# Mutating a minibinder against a bacterial copper-binding protein

The target, a copper-binding protein from Pseudomonadota: MTIRNNIILAGLAATCIYFSAATAHHSHGNYEMTEYTHLEGTVMELHWMNPHTWIYLEVQDGNEEAMVWALEGGSPGALLRGGWEPDTIEAGDEITVRCHRLKDDSNGCLLGFIALPGGEEKEFD

The starting 66-residue binder: MLTPEEREYRRLAEYYGEKLGKIKRENPAKGRRLRSAAEISLRVLERQGDKLGALPPKALVKKLEP

Structure prediction before any mutation:
Amino acid sequence: MTIRNNIILAGLAATCIYFSAATAHHSHGNYEMTEYTHLEGTVMELHWMNPHTWIYLEVQDGNEEAMVWALEGGSPGALLRGGWEPDTIEAGDEITVRCHRLKDDSNGCLLGFIALPGGEEKEFD
Amino acid sequence: MLTPEEREYRRLAEYYGEKLGKIKRENPAKGRRLRSAAEISLRVLERQGDKLGALPPKALVKKLEP
């Protein structure tokens, strides 16, 4: 078992969830929606699934060990309407994203936009 | 009777329970990093499920252990 202390996270998460219940039914209340975080990295996995697609992105931060971010995306239906397909992004691809980081400062982020190399940003929500 | 979020949690937990074993055998460092990220996704969904009064089964969490 990792040394991560679930008691601290559970306490903060439970408190935030109770206070945000009314707004969280239709939004992503766990994420900091007032600003974007920018990440660049290599796709490790993409899960094309309902109700949300998930991308796991390996991000190298200078000389530190690469960290993997959990990126929550839109539904398959919304993404298809936006011109994405299940194989548009594959493991090994390098991408740049703008996303809303989790409020607890863990490596989770709600995707807003993705750019492939040499391409423009495109919504992924 | 599962909500969409509970189904999402279940699929992710089952997927990582099945796939991480294969990845860890072939690339242990990749497997460890993916598990760390998968746990973040599952915690996001747990917070949503806990708000709705639904908690993921402990058995699904065990599938993510090495």

The site centers on target strands carrying Met44, His47, Trp54, Tyr56 and Val68, bordered by loops and acidic side chains. Binder helix 2 lies across these strands, while helix 1 meets target Glu45, His47 and Met49.

All structures and outcomes here are computed, not measured, and real binding may differ. Each trial mutates the parent, the best binder so far, and is judged against it.

## Trial 1

How does p.Glu8Leu with p.Val44Leu look for binding?

Prediction: Poor; binding deteriorates, and the parent stays. Binder position 8 has no steady target contact either way. On helix 2, Leu44 reaches beyond target Leu102 to Asn30 and Trp54, and the pose shifts. Extra contact brings no benefit here, though neither mutation can be blamed separately.

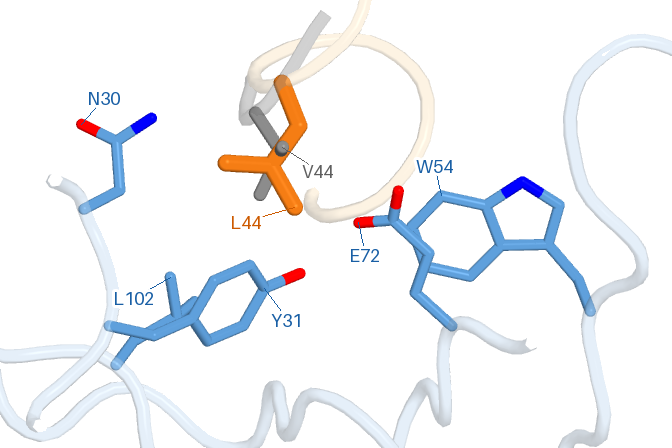
p.Val44Leu, with the old side chain gray, the new one orange, and target residues including Asn30, Trp54 and Leu102 blue. In every panel, a dashed line is a polar contact in that particular model; only those that persist from model to model count as bonds in the text.

## Trial 2

Does the p.Pro57Tyr variant lose affinity for the target?

Prediction: No, it gains a great deal and becomes the parent. Pro57 on binder helix 3 has no steady contact, whereas tyrosine hydrogen-bonds to target His47 and rests against His47, Met49 and Trp54. The binder settles into a shifted pose, probably because the ring anchors helix 3 on this largely nonpolar patch.

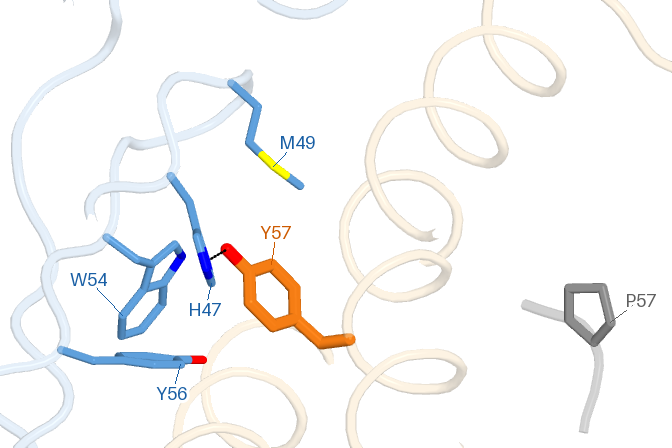
p.Pro57Tyr near target His47, Met49 and Trp54, with the old binder laid onto the new pose.

## Trial 3

Could you assess whether p.Tyr9Ala makes a better or a worse binder?

Prediction: A worse binder, so Tyr9 stays. This helix 1 tyrosine hydrogen-bonds to the backbone of target Asn50. Alanine has neither the reach nor the hydroxyl, which likely explains the loss.

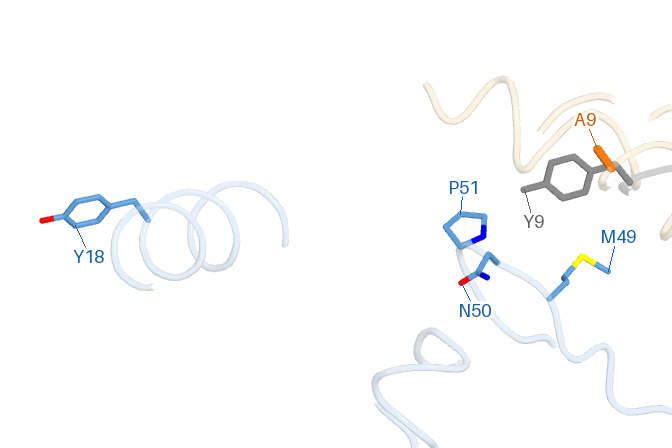
p.Tyr9Ala near target Met49, Asn50 and Pro51.

## Trial 4

How does p.Leu34Phe with p.Arg47Ala look for binding?

Prediction: Poor; binding weakens, and neither is kept. On helix 2, Phe34 meets the same target residues as leucine, Met44 and Tyr56. Ala47 gives up arginine's salt bridge to target Asp104 and only grazes Asn30. Either mutation could be responsible.

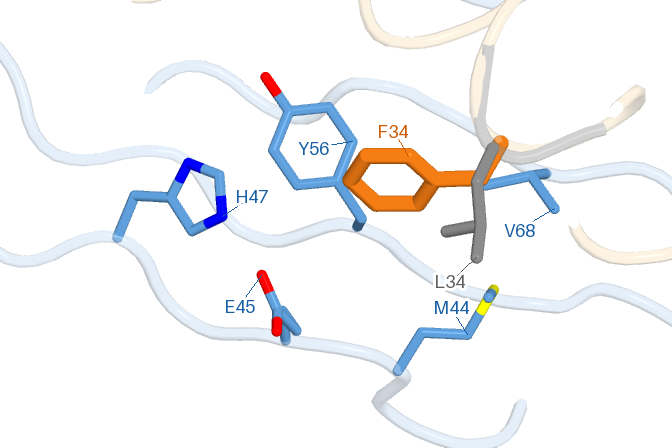
p.Leu34Phe near target Met44, Tyr56 and Val68.

## Trial 5

Does p.Gly53Gln cost the binder affinity?

Prediction: No, affinity rises, and this variant becomes the parent. Glycine offers no steady contact from helix 3. Glutamine lies against target Met49, Pro51 and His52, hydrogen-bonding to Trp54 and the backbone of Asn50 and His52. Its amide, both donor and acceptor, seems well matched to this loop.

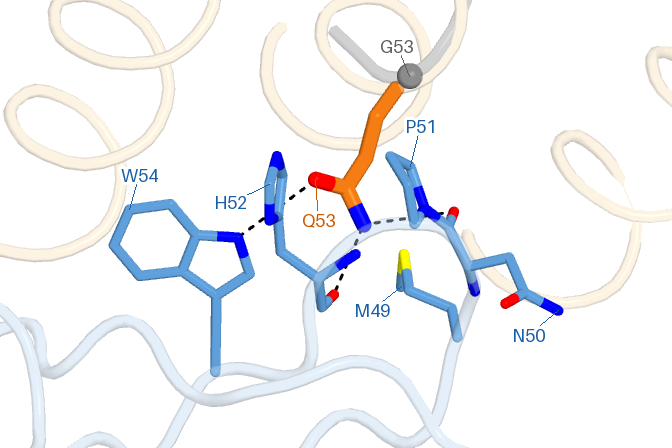
p.Gly53Gln near target Asn50, Pro51, His52 and Trp54.

## Trial 6

Would p.Tyr16Phe with p.Val44Leu make a better or a worse binder?

Prediction: A far worse binder; the parent stands. Lacking the hydroxyl, Phe16 on helix 1 loses the hydrogen bond to target Trp48's backbone and contact with Glu45 and Met49, keeping only His47. Binder Leu44 trades target Trp54 for Asn30. The two effects cannot be separated.

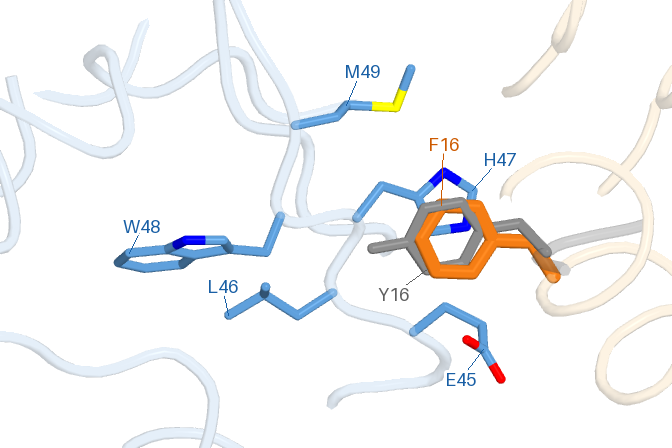
p.Tyr16Phe near target Glu45, His47, Trp48 and Met49.

## Trial 7

How does p.Leu45Ala look for binding?

Prediction: Poor; binding declines, so Leu45 stays. This helix 2 leucine sits against target Trp54, which alanine no longer steadily reaches. Losing that hydrophobic cover is the likely cost, and binder Gln53 also loses contact with target Met49 and Asn50.

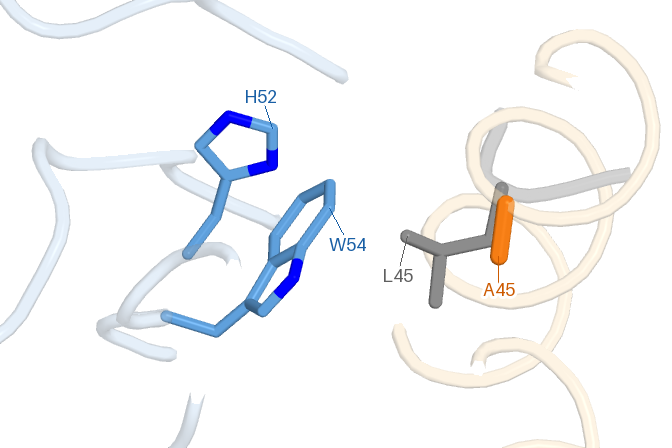
p.Leu45Ala near target His52 and Trp54.

## Trial 8

Does the variant with p.Leu34Arg and p.Ser41Arg lose affinity?

Prediction: Yes, heavily, and it is dropped. In the parent, Leu34 touches target Met44 and Tyr56, while Ser41 fits against target Trp54 and hydrogen-bonds to Tyr56. The variant cannot be placed reliably, so its contacts are unknown. Long, charged side chains plausibly fit badly on this nonpolar surface.

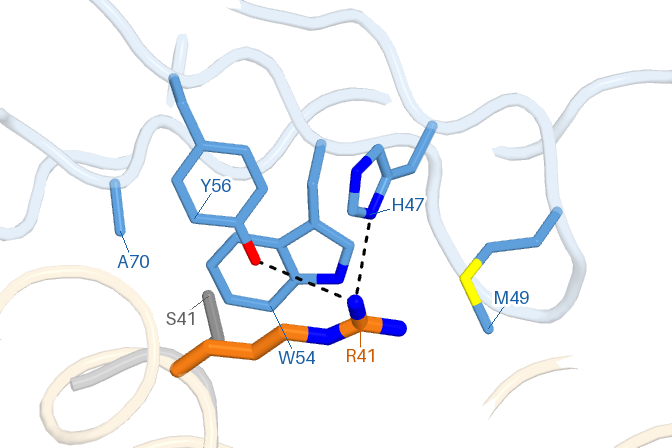
p.Ser41Arg near target Trp54, Tyr56 and Ala70.

## Trial 9

Is the binder better or worse with p.Arg43Lys and p.Leu45Pro?

Prediction: Worse, and neither is kept. Binder Lys43 preserves arginine's salt bridge to target Asp104 and hydrogen bond to Ser106. Pro45 loses target Trp54, as alanine does, and may also strain helix 2. Proline is the likelier cause, though it is not tested alone.

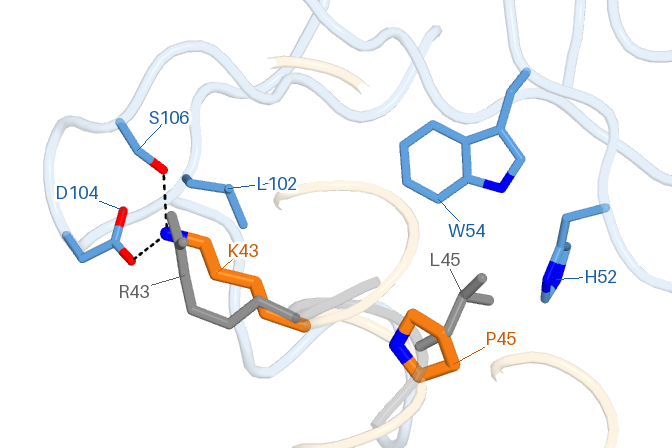
p.Arg43Lys and p.Leu45Pro near target Trp54, Asp104 and Ser106.

## Trial 10

How does p.Gln53Asn look for binding?

Prediction: Very poor; binding falls sharply, and Gln53 stays. Asparagine retains only target Pro51, losing the hydrogen bonds to Asn50, His52 and Trp54. The same amide on a chain one carbon shorter apparently cannot reach its partners.

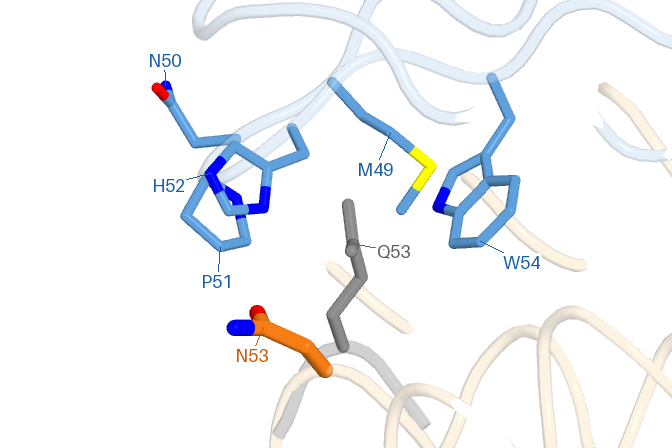
p.Gln53Asn near target Asn50, Pro51, His52 and Trp54.

## Trial 11

Does the variant with p.Arg33Met and p.Ile40Val lose affinity?

Prediction: No, affinity is about preserved, and the parent stays. On helix 2, Met33 forfeits salt bridges to target Glu58 and Glu65 but lies along Ala66, Met67 and Val68. Binder Val40 keeps target Ala70 and Asn107 while losing Ser106. The lost contacts may matter little, or new hydrogen bonds elsewhere may compensate.

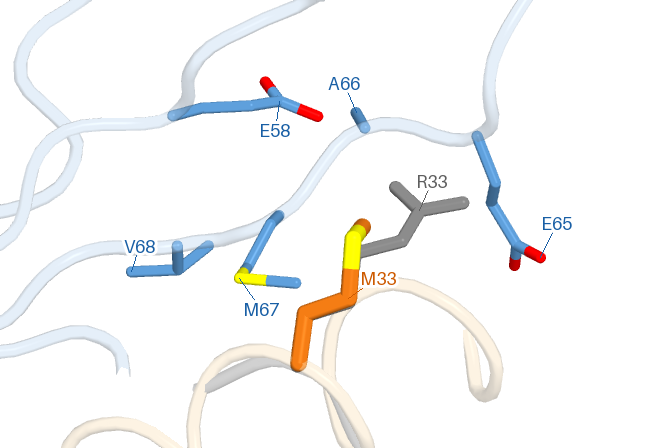
p.Arg33Met near target Glu58, Glu65 and Val68.

## Trial 12

Could you assess whether p.Tyr16Lys makes a better or a worse binder?

Prediction: A much worse binder, so Tyr16 stays. Tyrosine spans target Glu45, His47 and Met49 and hydrogen-bonds to the Trp48 backbone; lysine merely brushes His47. A flexible positive side chain seems no substitute for the ring and hydroxyl, even beside an acidic residue.

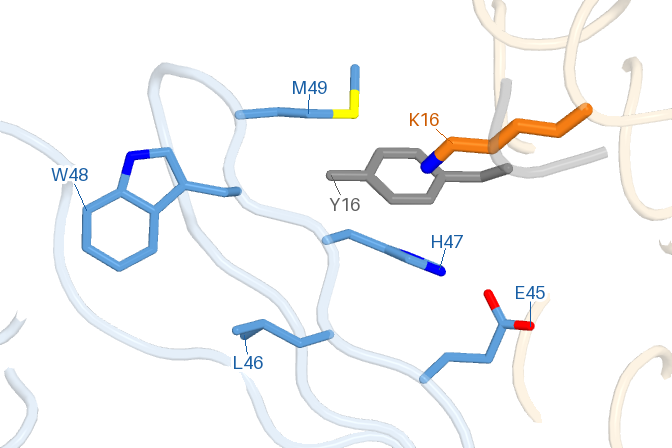
p.Tyr16Lys near target Glu45, His47, Trp48 and Met49.

## Trial 13

How does p.Gln53Leu look for binding?

Prediction: Very poor; binding deteriorates greatly, and the parent stands. Of glutamine's target partners, leucine touches only Pro51. Its side chain cannot hydrogen-bond, suggesting that bulk alone does not satisfy this loop.

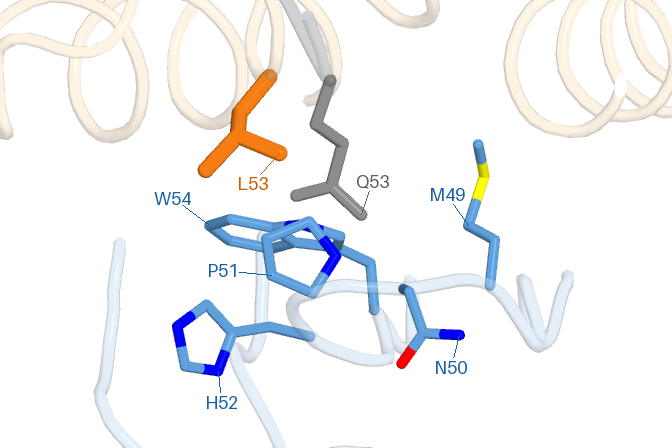
p.Gln53Leu near target Asn50, Pro51, His52 and Trp54.

## Trial 14

Does the p.Gln48Ser variant lose affinity?

Prediction: No, affinity holds about level, and the parent stays. Gln48 on helix 2 only skims the target, including Asn30, His52 and Glu72, and serine just grazes His26 and Ser27. Such light contacts probably contribute little.

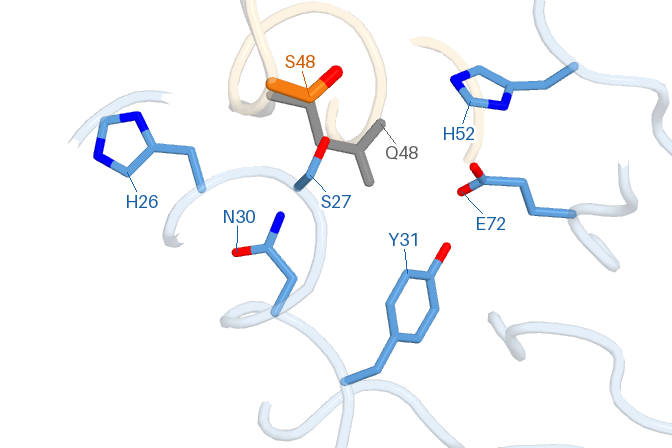
p.Gln48Ser near target His26, Ser27, His52 and Glu72.

## Trial 15

Would p.Gln48Ser with p.Asp50Ala make a better or a worse binder?

Prediction: Neither; it stays comparable and is not adopted. Binder Ser48 just brushes target His26. In the adjoining binder loop, Ala50 loses aspartate's hydrogen bond to target His52, which therefore appears dispensable.

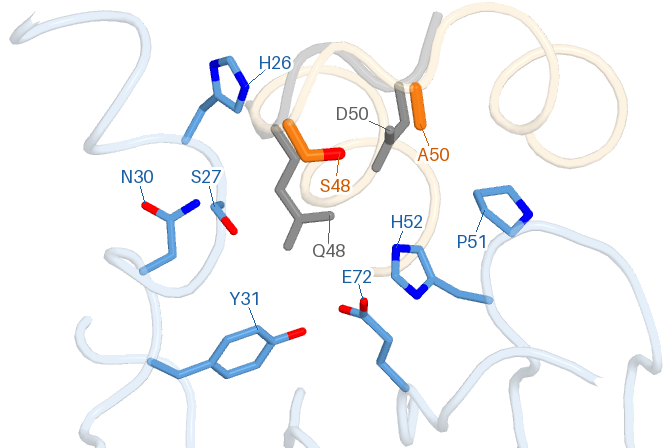
p.Gln48Ser and p.Asp50Ala near target His26, Pro51 and His52.

## Trial 16

How does p.Leu34Tyr with p.Arg47Tyr look for binding?

Prediction: Very poor; binding drops steeply, and both are discarded. Binder Tyr34 adds target Val68 to Met44 and Tyr56. Binder Tyr47 exchanges the salt bridge with target Asp104 for contact with His26 and Ser27, including a backbone hydrogen bond to His26. The contacts do not readily explain so large a loss.

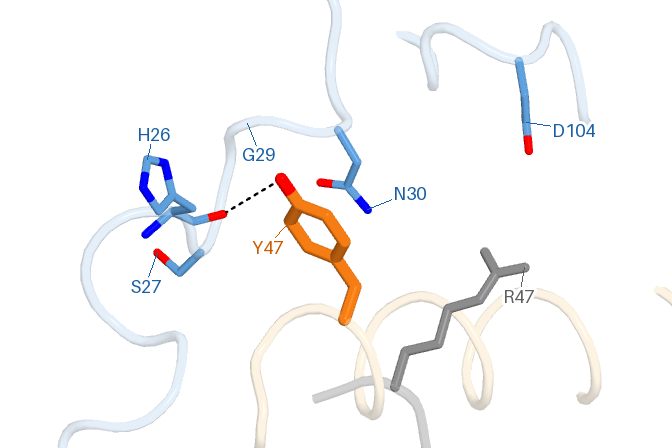
p.Arg47Tyr near target His26, Ser27, Asn30 and Asp104.

## Trial 17

Does the p.Gln53Ser variant lose affinity?

Prediction: Yes, a great deal, so Gln53 stays. Serine keeps only target Pro51 and none of glutamine's hydrogen bonds. Together with asparagine and leucine, it suggests that this position needs both length and polarity.

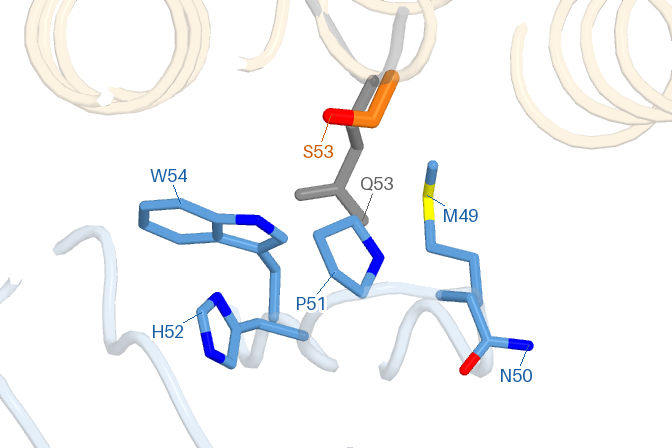
p.Gln53Ser near target Asn50, Pro51, His52 and Trp54.

## Trial 18

Is the binder better or worse with p.Arg47Glu and p.Pro56Val?

Prediction: Better, and both are kept. Binder Glu47 gives up the salt bridge to target Asp104 and hydrogen-bonds to Asn30. On helix 3, Val56 rests against target Met49, which proline scarcely reaches. Neither mutation earns the credit alone, but that salt bridge appears unnecessary in this combination.

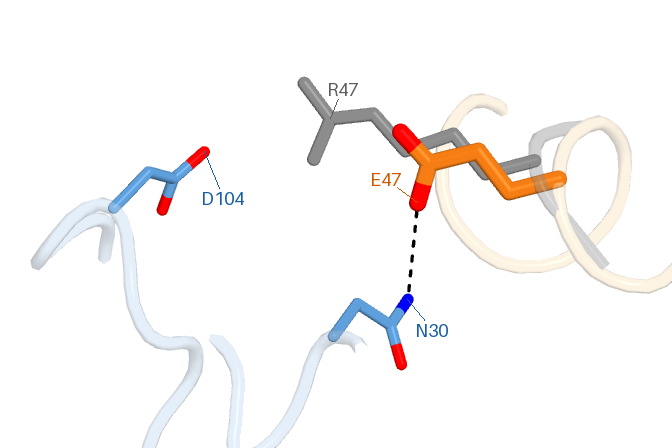
p.Arg47Glu near target Asn30 and Asp104.

## What does this target want from a binder?

The best design comes from trial 18 and carries p.Arg47Glu, p.Gly53Gln, p.Pro56Val and p.Pro57Tyr. It has a confidently modelled interface and is predicted to bind far better than the start.

Its sequence: MLTPEEREYRRLAEYYGEKLGKIKRENPAKGRRLRSAAEISLRVLEEQGDKLQALVYKALVKKLEP

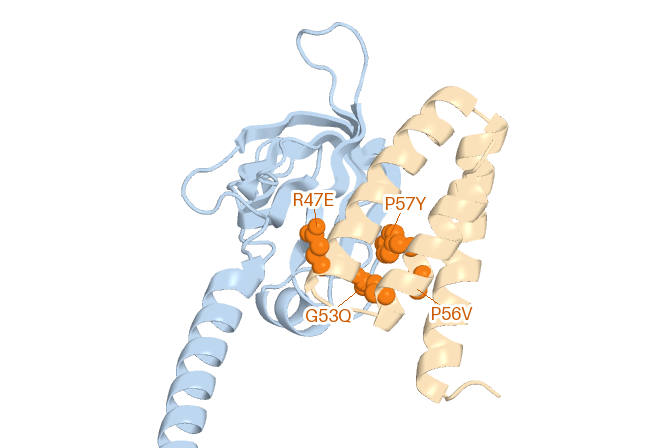
The final complex, with the target pale blue, the binder pale orange, and side chains that differ from the start as orange spheres.

The predictions favor a binder that surrounds the target stretch from His47 to Trp54 with side chains that both pack and hydrogen-bond. Single mutations support tyrosine at binder position 57 against target His47, Met49 and Trp54, glutamine at 53 to reach the loop backbone, tyrosines at 9 and 16 for further backbone bonds, and leucine at 45 to cover target Trp54. Paired mutations, which are less conclusive, favor keeping Leu34, Ser41 and Val44 on binder helix 2 and combining Glu47 with Val56. Binder positions 33, 40, 48 and 50 tolerate the substitutions tried.

The predictions disfavor shorter or nonpolar replacements for binder Gln53, removing the rings at 9 or 16, and shrinking Leu45. Every pair that enlarges binder position 34, 41 or 44 also fares worse, even when contacts are added, suggesting that a close fit against the strands matters more than extra bulk.